Mutating a minibinder against a ribosomal protein uL3 glutamine methyltransferase

A surface rich in lysine and arginine, interspersed with acidic and nonpolar residues, poses a chemical problem: a binder must accommodate the charges while replacing the water it displaces with useful contacts. Such a site, made of helices and loops, lies on the ribosomal protein uL3 glutamine methyltransferase of Bradyrhizobium diazoefficiens. All structures here are modelled, and every statement about binding is a prediction drawn from them, with nothing measured.

Target sequence: MARASKKTARGRAAPKLAKVGRGELVTLIDYVRYSVSRFNEAKLAFAHGTTDPVAEAAFLVCEALHLHPDQFEAFAHARVTAAEGKTLLDLIHQRVTTRKPAAYLVNKIYMRGLPFYVDERVIVPRSYIGELLDSHFGGDGEAGSLIDHPTAVERVLDLCTGSGCLAILAAYHFPNATVDAVDISKGALEVAARNVGEHGLDERVTLHRGDLFAPLGDNRYDLIITNPPYVDAEGMAALPPECRAEPKLAFDGGVDGLDVVRRILRDAPEHLTPDGGLICEIGRGRELVDEAFPELPLLWLDTEDSEGEVFWIAAADLD

Starting 65-residue binder: MDELLEILLEVAKEFGVEDIESIEYKDGIYILTAEDVEMYLNEDGNGLVIYDGDDYYFTVEDLRR

Modelled complex:
């Protein structure tokens, strides 16, 4: 009768592998240090919003504990409960074993201080255009601003919108504008719709499913923003494991990375107002773009962490 | 990978797994499920055993010592 329990019949000897004791790791900073050790041991790539193992570990720990990233230092030495410790360990170990971007594990990433929902239907937002909206479209007396009066911008287009990140940032930056955002992927637009709703921008940001300009009729815009697929065939083969979880359609720019960019530059003149312009990210393809379009007076823009990965061109110069 | 599958099964044996419910290979990860045990092993040799609610992290490199 002591043998009626089937669980005691399967009693296992203590395993040779040491368990990760949740009581051994006590505070938030303990879990951050543990994570960094596992990330470095696994040689993870950090190219999806967080650019180093410490920043990513802190991001994951904060998100799992429902803390804002800015609150980490205030709570770094606070104790973690047993249930929270299990959640943190499961998340950290999933990052290592799956090699998925941290943003997909928590379904969130911050861009310019704003939160965005993400999942595997979209790339993780990381466009340099987000910084450029602040630095080159500010309008208040700074030399080098591409648009002096952001309040005069009435219509913005975001091509290849993905998660809707750039469309939403544009709506914040240009307070009097409406924004059209286009993607060919139904799944991407479902993510974008969630983000638009969570930011309260349903009346200002309109989503369209279609191939680039196709769903837009004769509409003209004061600003076209785009981060199109621009990774060439060699670059596609060299992507780290973390990029495998992202949709390939959002990366693949064809053999030389310019398939989509050529189409945008060809068709954009019919969708710009006379005083408008286009800002386009193409990554490290500047030399190829200059060779492909030698007569276009492209203005290559820099951010703090990039040089010549984004260009501007005025509507008057696209004729 | 046959070698990774052999390592996964050897680790399962150390946890006393007698009846494997499933083994799945997806996106470069072996996933083994059994009573009270869930195991993961990826192509890079990073492994995890979840046994009775506890995590046991390992690498193939460490097991080869």
């Amino acid at each position: 009768m002591a043998r009626a329990s089937k669980k005691t019949a399967r009693g296992r000897a203590a395993p040779k592998l040491a368990k990760v004791g949740r009581g051994e790791l006590v505070t938030l900073i303990d879990y951050v240090r543990y994570s960094v050790s596992r990330f470095n041991e696994a040689k993870l790539a950090f190219a999806h919003g967080t650019t180093d193992p410490v920043a990513e570990a802190a991001f994951l720990v904060c998100e799992a504990l429902h803390l804002h990233p800015d609150q980490f230092e205030a709570f770094a030495h606070a104790r973690v409960t047993a249930a929270e410790g299990k959640t943190l360990l499961d998340l950290i170990h999933q990052r290592v074993t799956t090699r998925k971007p941290a943003a997909y594990l928590v379904n969130k990433i911050y861009m310019r201080g704003l939160p965005f929902y993400v999942d595997e239907r979209v790339i993780v937002p990381r466009s340099y255009i987000g910084e450029l909206l602040d630095s080159h479209f500010g309008g208040d007396g700074e030399a080098g601003s591409l648009i002096d009066h952001p309040t005069a911008v009435e219509r913005v287009l975001d091509l290849c919108t993905g998660s809707g990140c750039l469309a939403i940032l544009a709506a914040y930056h240009f307070p009097n504008a409406t924004v059209d955002a286009v993607d060919i992927s139904k799944g991407a637009l479902e993510v974008a719709a969630r983000n638009v709703g969570e930011h309260g921008l349903d009346e200002r940001v309109t989503l369209h499913r279609g191939d680039l300009f196709a769903p837009l009729g004769d509409n003209r815009y004061d600003l076209i923003i785009t981060n199109p697929p621009y990774v060439d065939a060699e670059g596609m083969a060299a992507l780290p494991p973390e990029c495998r979880a992202e949709p390939k359609l959002a990366f693949d720019g064809g053999v030389d990375g310019l398939d989509v960019v050529r189409r945008i530059l060809r068709d954009a003149p019919e969708h710009l107002t006379p005083d408008g312009g286009l800002i386009c990210e193409i990554g490290r393809g500047r030399e190829l773009v200059d060779e492909a379009f030698p007569e276009l007076p492209l203005l290559w823009l820099d951010t703090e962490d990039s040089e010549g990965e984004v260009f501007w061109i005025a509507a008057a110069d696209l004729d | 990978m046959d070698e990774l599958l052999e390592i996964l099964l050897e680790v399962a044996k150390e946890f006393g797994v007698e009846d494997i419910e499933s083994i799945e290979y997806k996106d470069g990860i072996y996933i083994l499920t059994a009573e009270d045990v869930e195991m993961y092993l990826n192509e890079d040799g990073n492994g995890l055993v979840i046994y009775d609610g506890d995590d046991y992290y390992f690498t193939v490199e460490d097991l080869r010592r």

Each round mutates the parent, the best binder so far, and is compared with it.

The first round makes N46D in the binder's fourth strand, where Asn46 rests against target Ala42 and Val96. The model estimates that this diminishes binding, and the parent stays. It finds no reliable placement for the mutant, so contacts cannot explain the loss.

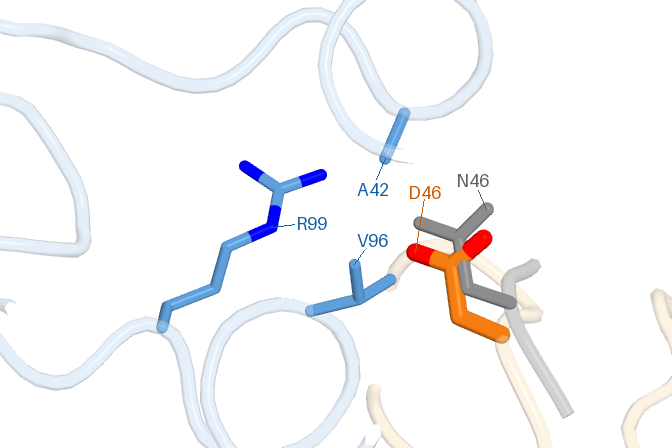
N46D near target Ala42, Val96 and Arg99, with the old side chain gray, the new one orange and target residues blue. Throughout, dashed lines are the polar contacts of just the one model drawn; the text counts only contacts that most of the models share.

D44F replaces a loop aspartate that forms a salt bridge with target Arg99. With it included, the binder is predicted to outbind the parent, and it becomes the new parent. Phe44 lies against target Arg99 and Pro241. An aromatic face can cover both arginine and proline, which plausibly outweighs the lost ion pair.

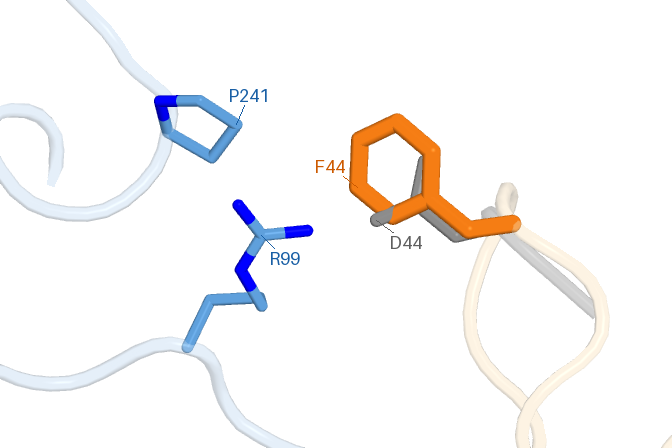
D44F beside target Arg99 and Pro241.

Next come E14I, F15L and E18D. In the binder's first helix, Glu14 grazes target Pro15 and Lys16, and Phe15 meets target Leu17; loop residue Glu18 has no lasting partner. With these changes affinity will probably decrease, so they are dropped. Ile14 reaches target Ala13 and Leu15 meets target Arg10 and Leu17, while binder Tyr56 loses target Ala18. No single mutation can be blamed.

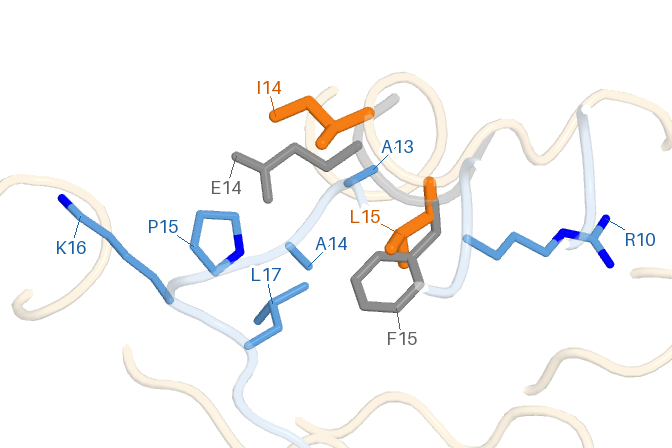
F15L and E14I with target Arg10 and Ala13 through Leu17.

L48H and V49A alter the fourth strand, where Leu48 contacts target His93 and Val49 brushes target Leu17. The model estimates that the pair boosts binding, and both are kept. His48 touches target Thr97 as well as His93, Ala49 has no stable contact, and binder Asp55 exchanges target His93 for Leu89. A polar ring may suit the histidine and threonine, though this round cannot separate the mutations.

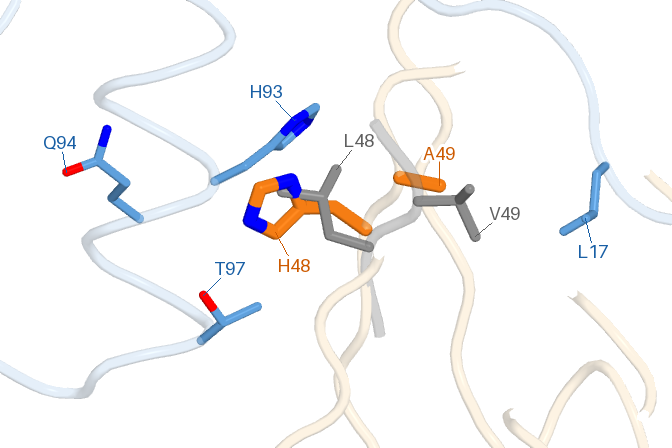
L48H and V49A with target Leu17, His93, Gln94 and Thr97.

The following round combines I29S, G47S and H48I. Ile29, in the second strand, leans on target Thr98, Gly47 skims target Thr97, and His48 meets target His93 and Thr97. Carrying these, the binder is expected to underperform the parent badly, and it is discarded. The pose shifts: Ser47 hydrogen-bonds to target His93, Ile48 hardly reaches it, and Ser29 has no steady partner. The new serine may compete for the space beside His93.

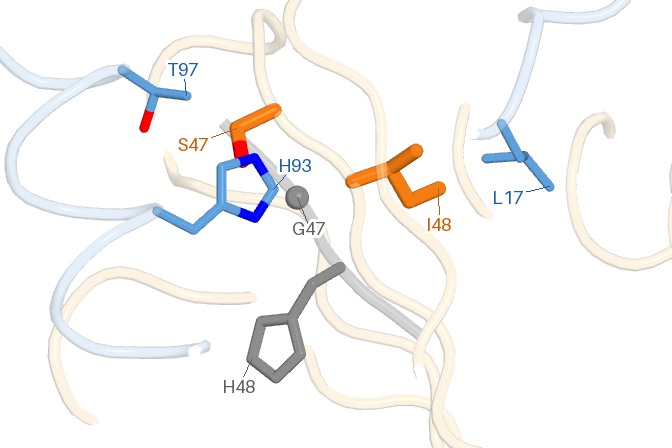
H48I and G47S with target Leu17, His93 and Thr97, the old binder overlaid on the new pose.

E43D shortens a loop glutamate paired with target Arg244. Affinity will probably stay put, and the parent stands. Asp43 loses the salt bridge, which suggests that the pairing contributes little.

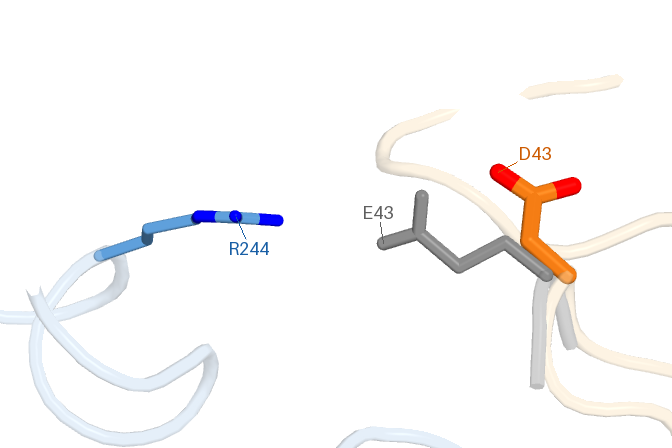
E43D near target Arg244.

I29V trims the side chain resting on target Thr98. The model estimates essentially unchanged binding, and the parent is retained. Val29 only grazes target Thr97 and Thr98, while binder Tyr40 gains target Gln94 and Thr97, perhaps in compensation.

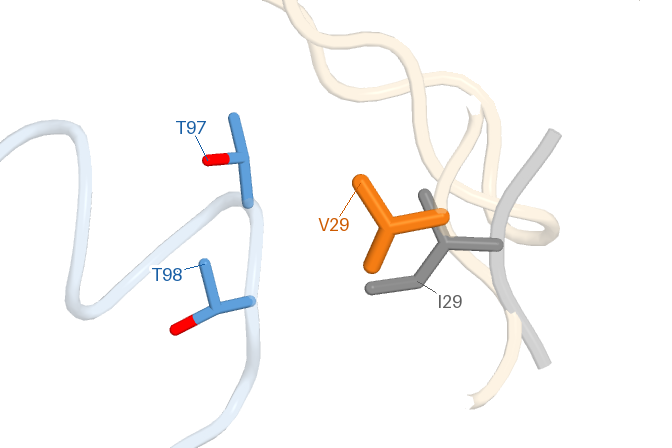
I29V near target Thr97 and Thr98.

I29V and N46D then return alongside D55Y. Ile29 contacts target Thr98, and Asn46 target Ala42 and Val96. Asp55, in the fifth strand, pairs its backbone with target Val20, touches Leu89 and forms a salt bridge with Lys86, but sits near the like charge of Asp90. With all three included, the binder is predicted to outbind the parent, and replaces it.

Tyr55 keeps the backbone bond, spreads over target Val20, Lys86, Leu89, Asp90 and His93, and hydrogen-bonds to Asp90. Binder Tyr57 gains a backbone bond to target Ala18, Asp46 keeps the asparagine's partners, and Val29 makes only light contact. Broader packing and relief of repulsion make Tyr55 the likeliest contributor, although it is not isolated here.

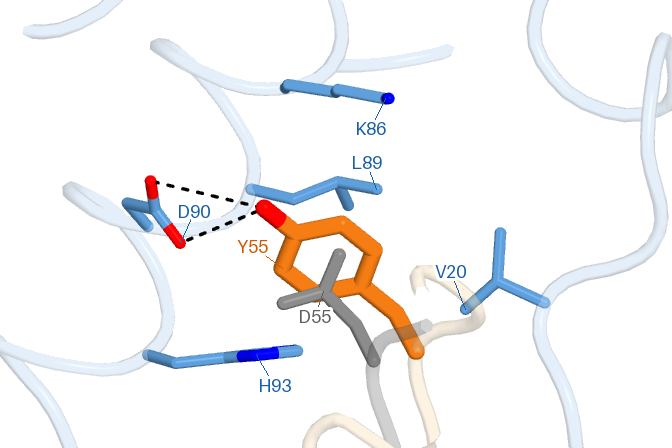
D55Y with target Val20, Lys86, Leu89, Asp90 and His93.

H48L removes the ring lying against target His93 and Thr97. Affinity will probably fall sharply, so histidine stays. Leu48 keeps only His93, and binder Val11 and Glu14 lose target Leu17 and Ala14. This single change supports the importance of histidine, perhaps because it spans both of its partners.

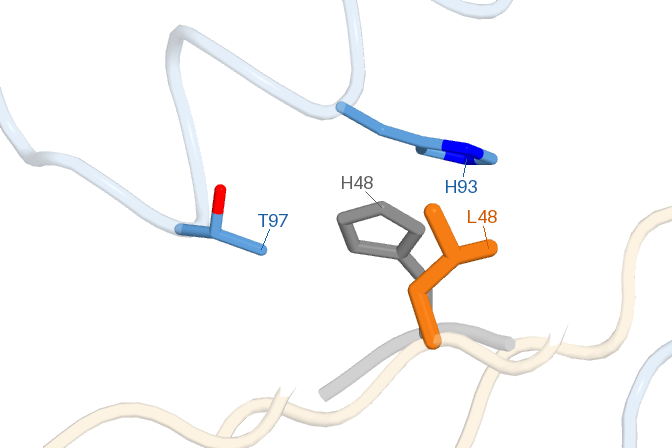
H48L beside target His93 and Thr97.

E18A, E35D and Y51E follow. Glu18 lacks a steady partner, loop residue Glu35 pairs with target Lys6, and fourth-strand Tyr51 lies on target Arg10 and hydrogen-bonds to the Gly11 backbone. The model estimates little change in binding, and none is adopted. Asp35 now pairs with target Arg10, which Ala18 brushes, and Glu51 grazes target Lys7. These contacts appear interchangeable.

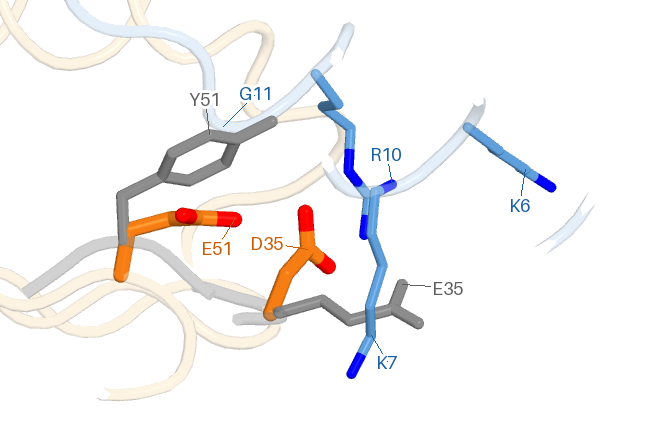
Y51E and E35D with target Lys6, Lys7, Arg10 and Gly11.

F44D, H48L and Y55D restore starting residues in place of the rings that cover target Arg99 and Pro241, His93 and Thr97, and the Asp90 patch, respectively. So changed, the binder is expected to fall far short of the parent, and is set aside. No dependable pose emerges, consistent with those rings together anchoring the interface.

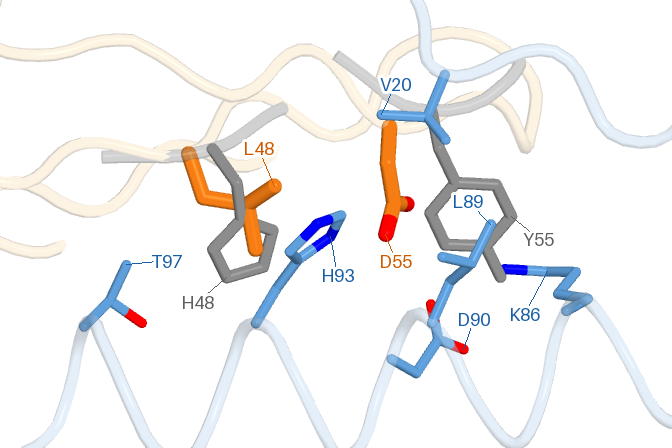
Y55D and H48L with target Val20, Lys86, Leu89, Asp90, His93 and Thr97.

Another round makes Y55F, Y57W and R64K. Tyr55 hydrogen-bonds to target Asp90, neighbouring Tyr57 contacts target Ala18, Val20, Tyr34 and Arg38, and Arg64, in the second helix, skims target Lys16. Affinity will probably hold steady, and the parent continues. Phe55 preserves most of the packing without the Asp90 hydrogen bond, Trp57 covers target Arg38, His93, Val96 and Thr97, and Lys64 disengages. The ring at 55 seems to matter more than its hydroxyl, unless the other changes compensate.

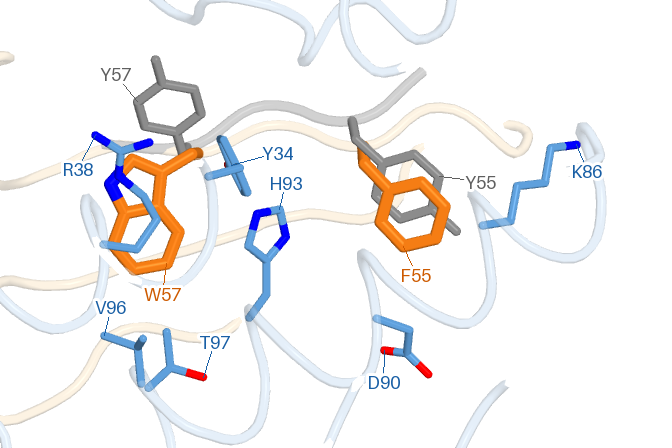
Y55F and Y57W with target Tyr34, Arg38, Lys86, Asp90, His93, Val96 and Thr97.

D46T, H48L and Y55D change the residues facing target Ala42 and Val96, His93 and Thr97, and the Asp90 patch. The model estimates greatly diminished binding, and they are rejected. Thr46 touches target Val96 and Thr97, Leu48 keeps only His93, and Asp55 again approaches the negative Asp90. H48L alone could account for the loss, so the others' shares are uncertain.

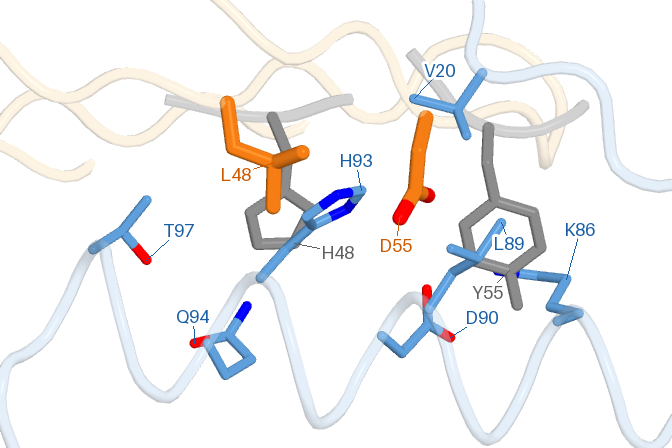
Y55D and H48L with target Val20, Lys86, Leu89, Asp90, His93, Gln94 and Thr97.

F15L and E18Q replace a ring on target Leu17 and a glutamate with no regular partner. With both included, the binder is predicted to track the parent closely, and does not displace it. Leu15 still meets target Leu17 and Gln18 remains free, so either nonpolar side chain apparently serves at 15.

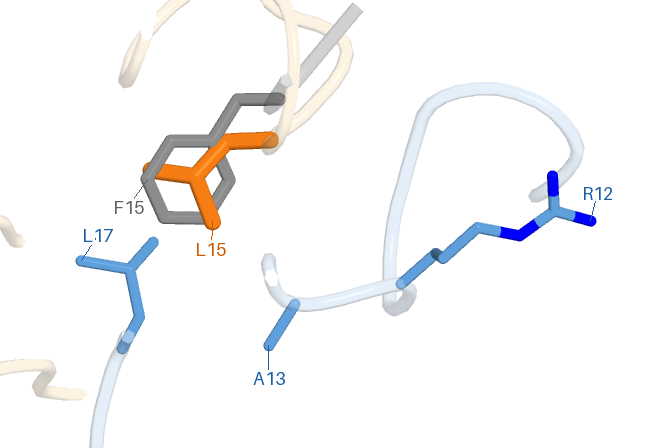
F15L with target Arg12, Ala13 and Leu17.

Y55K replaces the ring spanning target Val20, Lys86, Leu89, Asp90 and His93. Affinity will probably drop steeply, and tyrosine stays. Lys55 forms a salt bridge with target Asp90 but loses packing against Val20 and His93, while binder Tyr57 loses its packing on target Ala18 and Val20. Complementary charge appears a poor substitute for a broad ring.

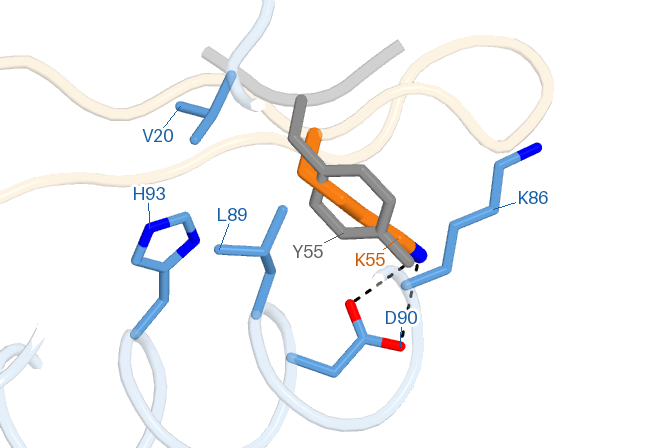
Y55K with target Val20, Lys86, Leu89, Asp90 and His93.

The best design is the eighth-round parent, carrying I29V, D44F, N46D, L48H, V49A and D55Y. It is predicted to bind far better than the start, through a confidently modelled interface.

Final binder sequence: MDELLEILLEVAKEFGVEDIESIEYKDGVYILTAEDVEMYLNEFGDGHAIYDGDYYYFTVEDLRR

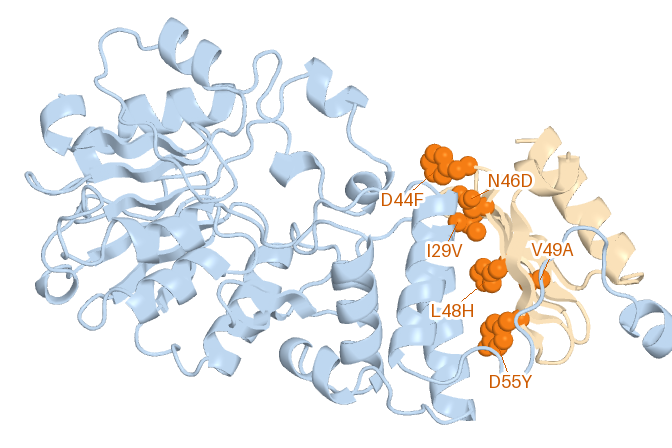
The final complex, with the target pale blue, the binder pale orange and side chains differing from the start as orange spheres.

For this target, the predictions favor rings at three binder positions: phenylalanine at 44 against target Arg99 and Pro241, histidine at 48 against target His93 and Thr97, and tyrosine, or perhaps phenylalanine, at 55 over target Leu89, Asp90 and His93. In support, the binder's fifth strand pairs its backbone with target Ala18 and Val20, and a nonpolar residue at 15 covers target Leu17. Positions 18, 35, 43 and 51 appear more tolerant, and aspartate at 46 depends on its context. The predictions disfavor aliphatic residues at 48, charged ones at 55, and giving up ring packing at 44 or 55 for a salt bridge.